Engineer: The target is a DUF3846 domain-containing protein from Dorea: MKTLKITTNNEILIVDVDLNDYKSIKKELGGYAESVLTGVMHEYFKTSVLMLVDEEGLIKNLPINVVASHFYGYQIHGQVIAGDVIFAISLGENMTGFGERDSEQWMDKMLRDFPVLRRSRSNDSK

The starting antibody Fv, numbered sequentially along each chain, is: VH: EVQLQQSGAELVKPGASVKLSCTASGFPSPFYNMHWVKQRPEQGLEWIGRIQILAGFTKYDPKFQGKATITADTSSNAAYLQLSSLTSEDTAVYFCARRYRSKLYWGQGTLVTVSS VL: DIVLTQSPASLAVSLGQRATISCRASESDDDDYDDRMHWYQQKPGQPPKLLIYRTSNLASGIPTRFSGSGSRTDFTLTINPVEADDVATYYCQQRFGFTLAFGGGTKLEIK

Predicted structure:
């Protein structure tokens, strides 16, 4: 299923991840995933959108993800998100991605709302 | 301080239902996943399931499908465990636990006794 | 699904001796994970108490006579020397995806 990823290099891209297979999620993030939903995210997406993060990103000293830290609400909680993140939609006991069309729409909106982001292109230096 | 406070002990009859509560304080809100764990007398710990309190995203051990229902109330910062069609095998202490940065923080436990 | 197998189920040791508790995880995958086993002590009427997190890290306030080691699928909790206050049941715990797995427990008694 197609969904959005934001990297620590402020790149936004569409990825294909099996969100019902933990190994697929772990491979995409490079570590053990934990799900995050905040008031900032709820206000932005208006739906049950989860951000999947490396639960040990700070312990591993991964680079800070600026946009993910905004979605986390770092100003309120005093903590930041380290590592790449992917987005999922909660469907009770399952998760799904945005799909290709909605991923493009959300990506376009995020590129407007977060000037630090840039679209990742094939073979861009990361 | 990080705390998980659970509701008091329950004495219930077979066939009834019971709803247990767990209220969290001192945790950062965004990592608010709540797990429920069963422990029968002199037995080990059994994971029942979990909920992400804000999203309602749940996962259950297949053994507890149909037996357990996990819900949450974001306004009270609480998670609930409902157990249905109680039998003597449901007599146990039930713990809530929250995972935060690779550690589990535990509530004090709630004893449910199913007796006629 | 991950299954954690603890051994032994019960253990009786004399004061001052070493106690060793094993935990084996059933899952093996190509990534060969390390560092995720946690150990808890539980006394009757109490919730589990964290002893060791991420395989070998001593939790705050836990005596240095407790230690943990292991990698991949084989993990060990060591208590040396055993003291009377250590009479309890010990559990290993690991995460699998969005779920948790617990070992069956090891009851430690003083001989």
């Amino acid at each position: 299923m197609k969904t959005l990823k934001i990297t620590t290099n402020n790149e936004i891209l569409i990825v294909d991840v099996d969100l019902n297979d933990y190994k697929s999620i772990k491979k995409e993030l490079g570590g053990y995933a934990e799900s995050v939903l905040t008031g900032v995210m709820h206000e932005y997406f208006k739906t049950s959108v989860l951000m999947l993060v490396d639960e040990e990103g700070l312990i591993k000293n991964l680079p800070i993800n600026v946009v993910a830290s905004h979605f986390y609400g770092y100003q309120i909680h005093g903590q930041v998100i380290a590592g790449d993140v992917i987005f999922a939609i909660s469907l009770g006991e399952n998760m799904t991605g945005f799909g290709e069309r909605d991923s493009e729409q959300w990506m376009d909106k995020m590129l407007r709302d977060f000037p630090v982001l840039r679209r990742s292109r094939s073979n861009d230096s990361k | 301080e990080v705390q998980l406070q659970q509701s008091g002990a329950e004495l219930v009859k077979p066939g009834a239902s019971v709803k247990l509560s767990c209220t969290a304080s001192g945790f950062p809100s965004p990592f608010y996943n709540m797990h429920w764990v069963k422990q029968r007398p002199e037995q080990g710990l059994e994971w029942i399931g979990r909920i992400q309190i804000l999203a309602g995203f749940t996962k259950y051990d297949p053994k507890f499908q149909g037996k357990a229902t996990i819900t949450a109330d974001t306004s009270s910062n609480a998670a609930y465990l409902q157990l249905s069609s109680l039998t003597s095998e449901d007599t146990a202490v039930y713990f809530c636990a929250r995972r935060y940065r690779s550690k589990l923080y535990w509530g004090q436990g709630t004893l449910v006794t199913v007796s006629s | 699904d991950i299954v954690l197998t603890q051994s032994p189920a019960s253990l009786a040791v004399s004061l001052g001796q070493r106690a060793t508790i094993s935990c084996r995880a059933s899952e093996s995958d190509d990534d060969d994970y390390d560092d995720r086993m946690h150990w808890y002590q539980q006394k009757p009427g109490q919730p589990p108490k964290l002893l060791i997190y991420r395989t070998s890290n001593l939790a705050s306030g836990i005596p240095t006579r407790f230690s943990g080691s292991g990698s991949r699928t084989d993990f060990t909790l060591t208590i040396n020397p055993v003291e009377a206050d250590d009479v309890a049941t010990y559990y290993c715990q690991q995460r699998f995806g969005f779920t948790l797995a617990f070992g069956g427990g090891t009851k430690l008694e003083i001989k």

Analyst: All structures and binding changes here are computed predictions, unconfirmed by measurement.

Engineer: Is heavy Q52N with light F96Y expected to enhance or reduce affinity?

Analyst: It is expected to enhance it, and this variant becomes the template. Heavy Gln52 only grazes the target, whereas the shorter Asn hydrogen-bonds to the backbone of target Ser35. Light Tyr96 packs against target Lys23, where Phe had no lasting contact. Either mutation could supply the gain.

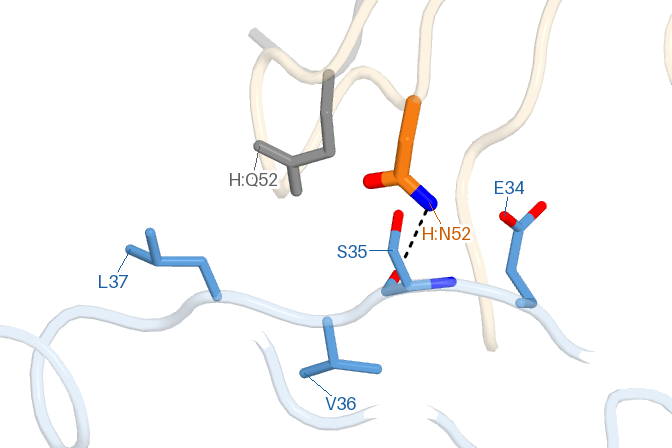
Heavy Q52N by target Glu34 and Ser35, with the old side chain gray, the new one orange and the target blue. In every panel, a dashed line is a polar contact in that particular model; a bond that most other predictions lack is treated as absent in the text.

Engineer: What verdict would you give heavy A55S with heavy S102D?

Analyst: Favourable; predicted binding goes up, and both are kept. The mutated sites don't explain it: heavy Ser55 loses alanine's packing against target Leu37, and heavy Asp102 trades a hydrogen bond to target Glu56 for a like-charge encounter. Elsewhere, heavy Tyr60 gains contacts with target Glu93, which may compensate.

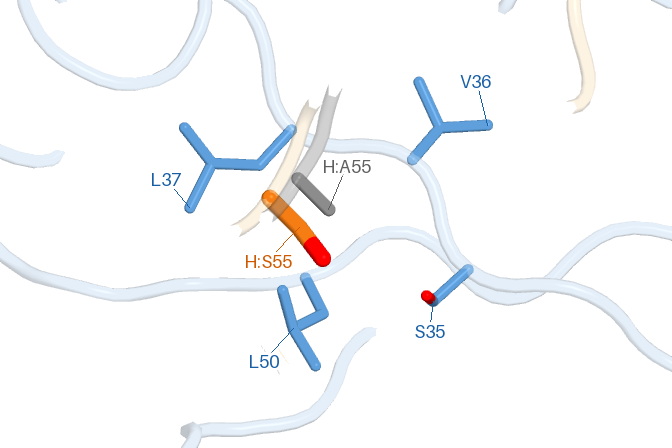
Heavy A55S near target Ser35, Leu37 and Leu50.

Engineer: True or false: light R36L with light G97A weakens binding.

Analyst: True, it is predicted to be far weaker, so the template stays. Light Arg36 rests against target Tyr32 and salt-bridges target Glu56; neutral Leu does neither. Light Ala97 gains packing with target Tyr22, apparently too little to compensate.

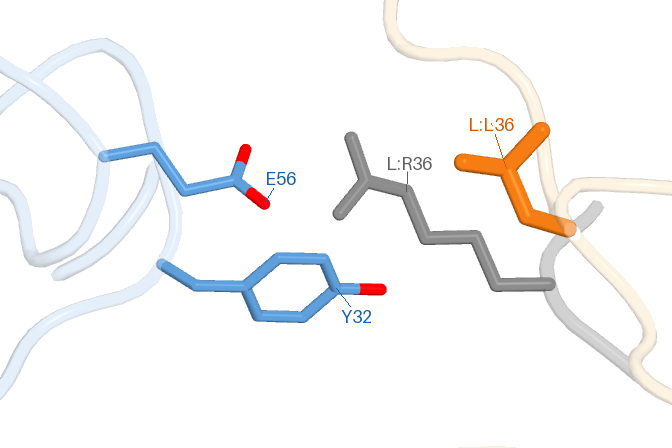
Light R36L beside target Tyr32 and Glu56.

Engineer: Might the light R95Y variant bind more poorly?

Analyst: Yes, much poorer binding is expected. Light Arg95 hydrogen-bonds to target Tyr22 and the Ala33 backbone, lies against target Tyr32 and salt-bridges target Glu55. Tyr cannot be placed reliably, and probably cannot replace that combination of charge and hydrogen-bond donors.

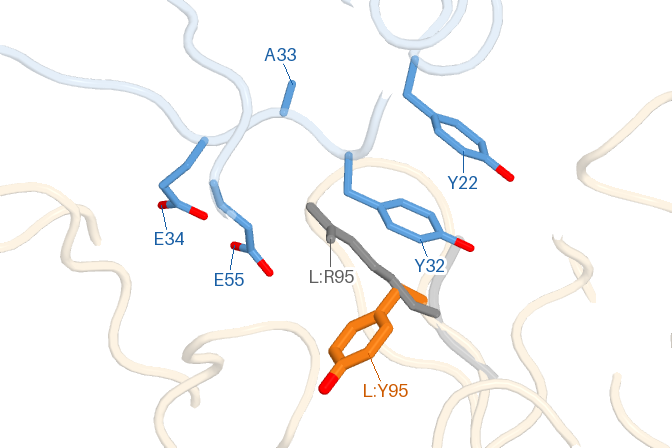
Light R95Y among target Tyr22, Tyr32, Ala33 and Glu55.

Engineer: Would heavy S29V with light F98I tighten or loosen the grip?

Analyst: Loosen it, by prediction. Light Phe98 packs against target Tyr22, Glu34 and Met95, while the smaller Ile merely brushes target Ala33. Heavy Val29 gains packing with target Gln79, but losing the ring, along with light Arg54's salt bridge to target Glu56, may outweigh that.

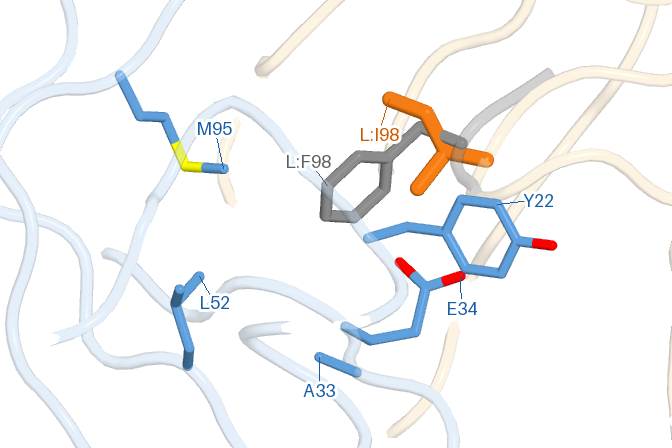
Light F98I near target Tyr22, Ala33, Glu34 and Met95.

Engineer: Should heavy N52K enhance or reduce affinity?

Analyst: It is expected to reduce it sharply. Heavy Asn52 hydrogen-bonds to both the backbone and side chain of target Ser35. Lys has no dependable modelled position; it may be too long to sit so close to this strand.

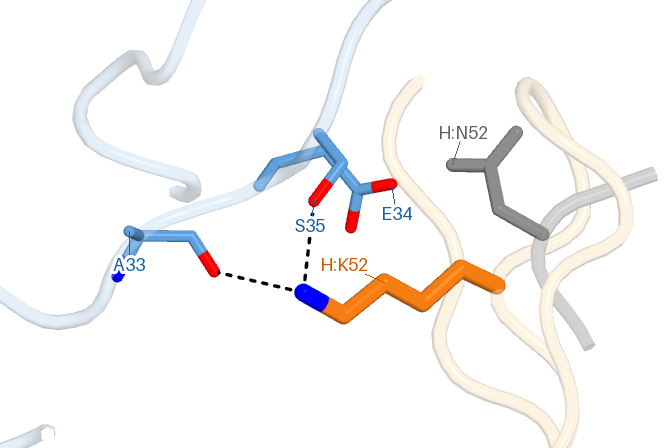
Heavy N52K by target Ala33, Glu34 and Ser35.

Engineer: What is your verdict on heavy N33V?

Analyst: Favourable; modelled binding rises, and it joins the template. Heavy Asn33 had no stable contact, whereas Val packs against target Glu34. Heavy Asn52 shifts a hydrogen bond from target Ser35 to Glu34, and heavy Ser55 now bonds to target Ser35. The compact nonpolar side chain may help seat its neighbours along the strand.

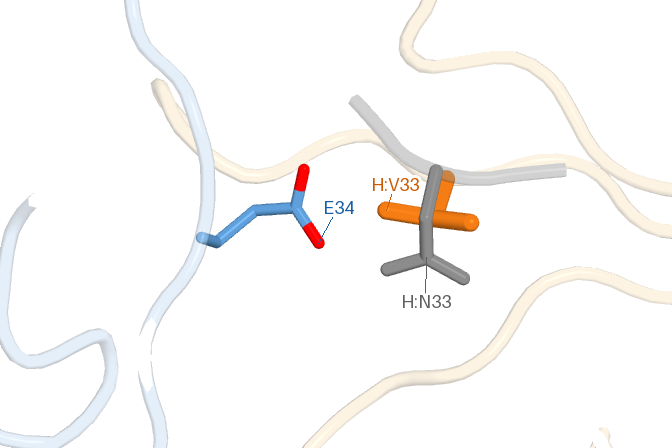
Heavy N33V beside target Glu34.

Engineer: True or false: heavy L54V with heavy S55Y makes a weaker binder.

Analyst: True, far weaker in the prediction. Heavy Leu54 was only marginally involved, but heavy Ser55 bonded to target Ser35 and nestled against target Val36 and Leu37. Neither replacement holds a contact, and heavy Asn52 loses its hydrogen bonds, suggesting that the bulky Tyr displaces the loop.

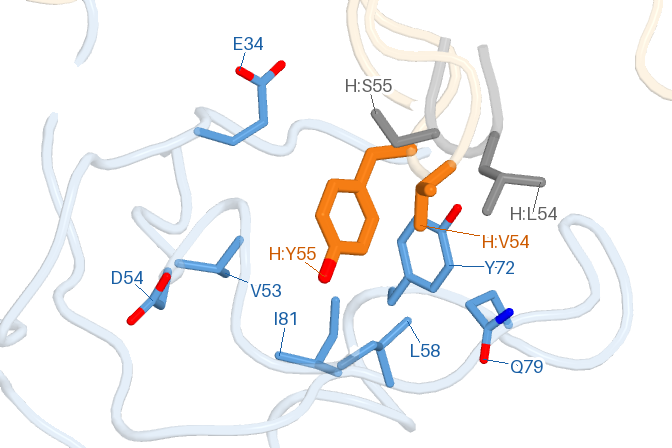
Heavy S55Y and L54V, with the old binder laid onto the new pose, near target Glu34, Val53 and Tyr72.

Engineer: Might heavy K59N with light R95M bind more poorly?

Analyst: Yes, a large drop is expected. Light Met95 is long but uncharged, and keeps none of arginine's contacts, including the bridge to target Glu55. The short heavy Asn59 gives up lysine's packing and hydrogen bond at target Glu93. Both losses could matter.

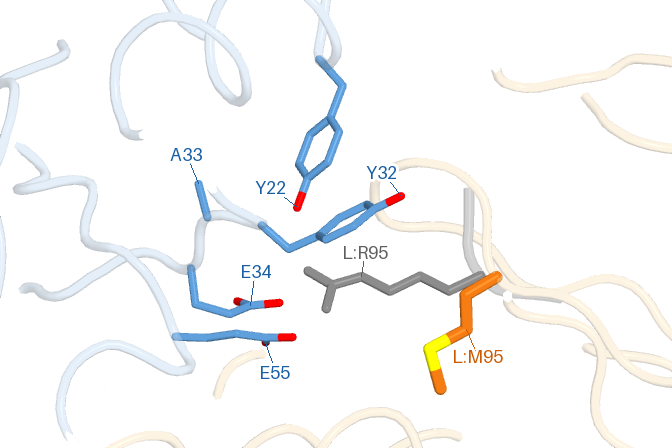
Light R95M among target Tyr22, Tyr32 and Glu55.

Engineer: Would heavy L54D with heavy T58I tighten or loosen the hold?

Analyst: Tighten it, as modelled, and both are carried forward. Before and after, heavy position 54 only skims target Leu37, and heavy position 58 only skims target Gly92 and Glu93. The contacts leave this gain unexplained.

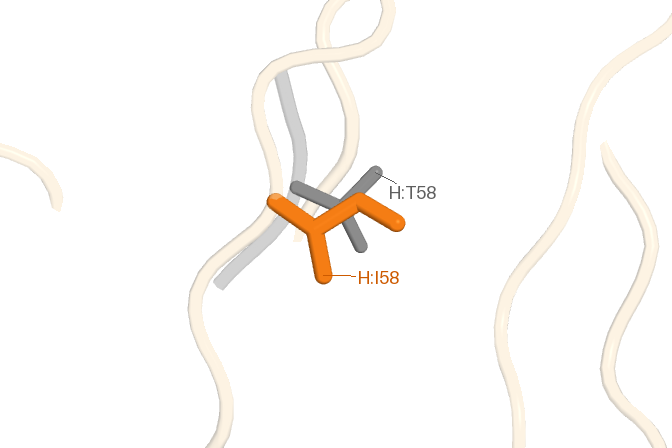
Heavy T58I, with no target residue close enough to draw.

Engineer: Is heavy S29N with heavy N52Y likely to enhance or reduce affinity?

Analyst: A large reduction is predicted. Heavy Tyr52 lies against target Glu34 and Ser35 without asparagine's hydrogen bonds, and heavy Val33 and Arg50 lose their contacts with target Glu34. Heavy position 29 stays peripheral, so crowding by the ring is the likelier cause.

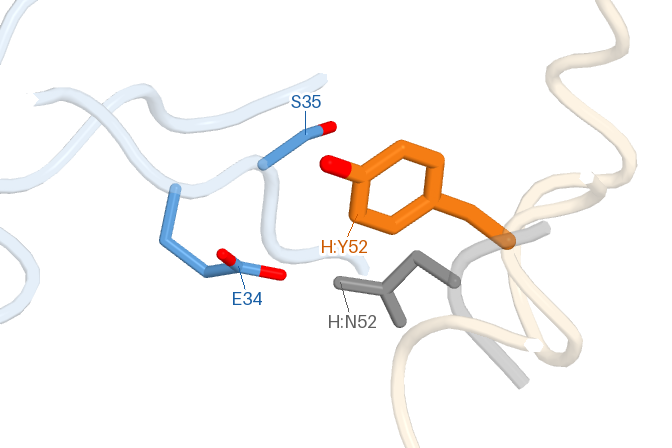
Heavy N52Y beside target Glu34 and Ser35.

Engineer: How would you judge heavy F31D with heavy I58N?

Analyst: Unfavourable; computed binding goes down. Heavy Phe31 covers target Glu34, Val36, Val53 and Glu55. Asp surrenders that packing and puts a negative charge near target Glu55, plausibly repelling it. Heavy position 58 remains at the fringe.

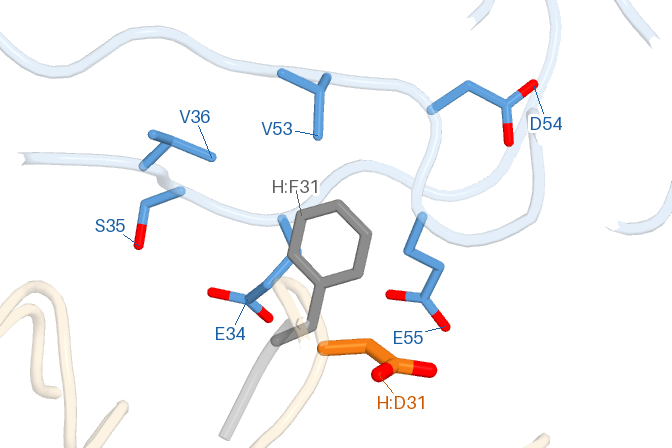
Heavy F31D near target Glu34, Val36, Val53 and Glu55.

Engineer: True or false: heavy R50Y with heavy S55Y weakens binding.

Analyst: True, and the predicted loss is large. Heavy Tyr50 offers target Glu34 a hydrogen bond in place of arginine's salt bridge. Heavy Tyr55 loses serine's close fit along target Ser35 to Leu37. Lost charge and added bulk may both contribute.

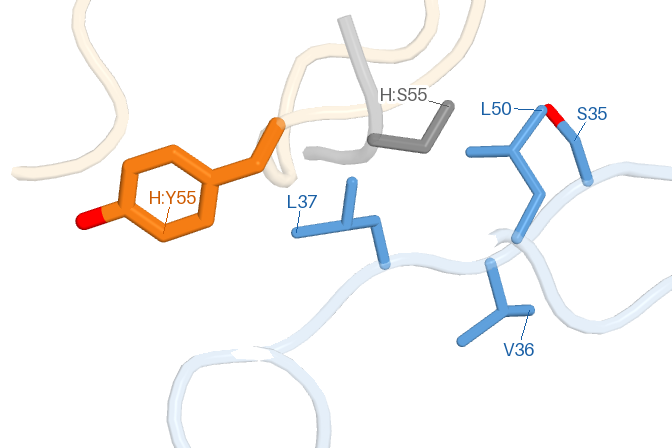
Heavy S55Y by target Ser35, Val36 and Leu37.

Engineer: Might heavy S55T with light R95N bind less well?

Analyst: Yes, poorer binding is expected. Heavy Thr55 preserves serine's hydrogen bond and packing, but light Asn95 scarcely reaches target Tyr32 and loses the rest of arginine's network. That points to the light mutation, though the pair doesn't isolate it.

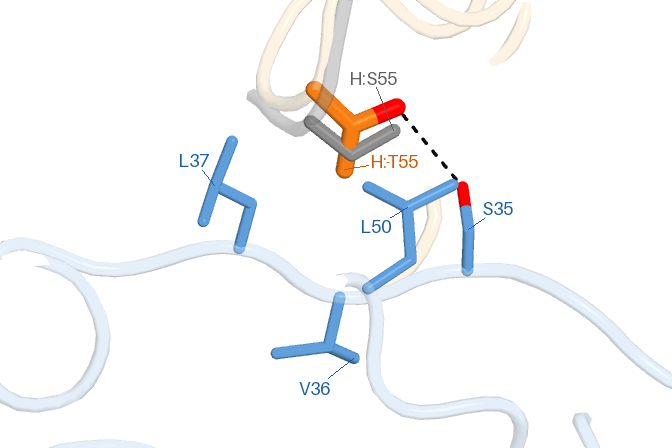
Heavy S55T by target Ser35, Val36 and Leu37.

Engineer: Would heavy S55L with light Y96S tighten or loosen the grip?

Analyst: Loosen it greatly, the prediction says. Heavy Leu55 has no hydroxyl for target Ser35, and heavy Asn52 loses its bond to target Glu34. Light Ser96 drops tyrosine's faint touch on target Lys23. New light-chain contacts with target Lys23 and Lys26 apparently cannot compensate.

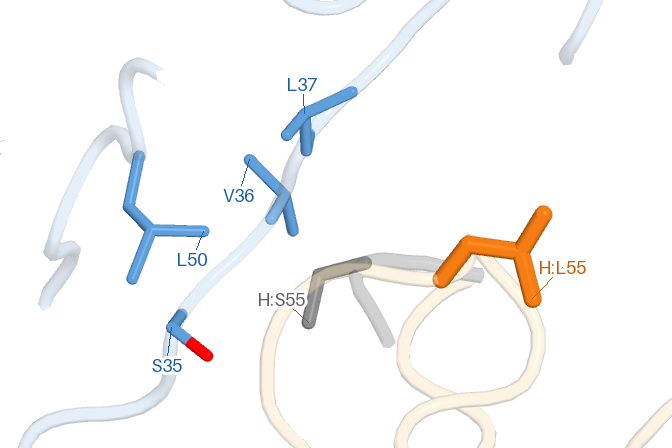
Heavy S55L by target Ser35, Leu37 and Leu50.

Engineer: Is heavy P30H with light E27H expected to enhance or reduce affinity?

Analyst: It is expected to do neither, so the template stays. Heavy Pro30 packs against target Tyr72, while His packs and hydrogen-bonds with both target Tyr72 and Gln79. However, salt bridges vanish between light Glu27 and target Lys23, and between light Arg54 and target Glu56. Gains and losses may cancel.

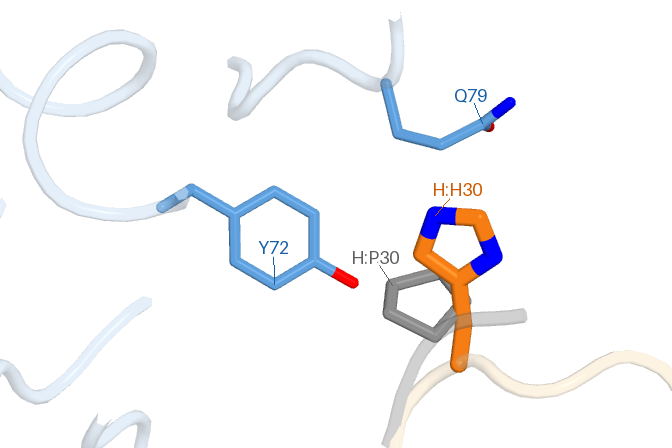
Heavy P30H beside target Tyr72 and Gln79.

Engineer: Which design is best overall?

Analyst: The one carrying heavy N33V, Q52N, L54D, A55S, T58I and S102D with light F96Y, predicted to bind far better than the start: VH: EVQLQQSGAELVKPGASVKLSCTASGFPSPFYVMHWVKQRPEQGLEWIGRINIDSGFIKYDPKFQGKATITADTSSNAAYLQLSSLTSEDTAVYFCARRYRDKLYWGQGTLVTVSS VL: DIVLTQSPASLAVSLGQRATISCRASESDDDDYDDRMHWYQQKPGQPPKLLIYRTSNLASGIPTRFSGSGSRTDFTLTINPVEADDVATYYCQQRYGFTLAFGGGTKLEIK

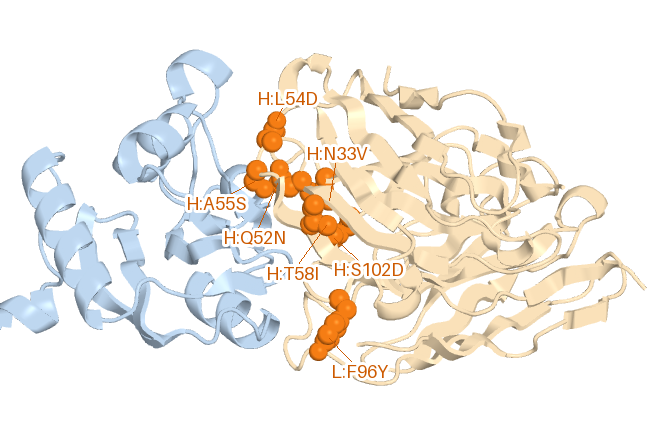
The final complex, with the target pale blue, the binder pale orange and side chains that differ from the start as orange spheres.

Engineer: What does this target want from a binder?

Analyst: The predictions favour arginines facing its acidic patch: heavy Arg50 and Arg99 at target Glu34, heavy Arg99 and light Arg95 at target Glu55, and light Arg36 and Arg54 at target Glu56. Along target Glu34 to Leu37, they favour compact side chains: nonpolar heavy Val33, and hydrogen-bonding heavy Asn52 and Ser55. Aromatic rings supply packing, with heavy Phe31 over target Val36 and Val53, and heavy Phe57 and light Phe98 around target Met95.

They argue most clearly against replacing light Arg95 or putting a long or bulky residue at heavy position 52. Paired mutations also suggest avoiding bulk at heavy 55, an acid at heavy 31, and loss of heavy Arg50, light Arg36 or light Phe98.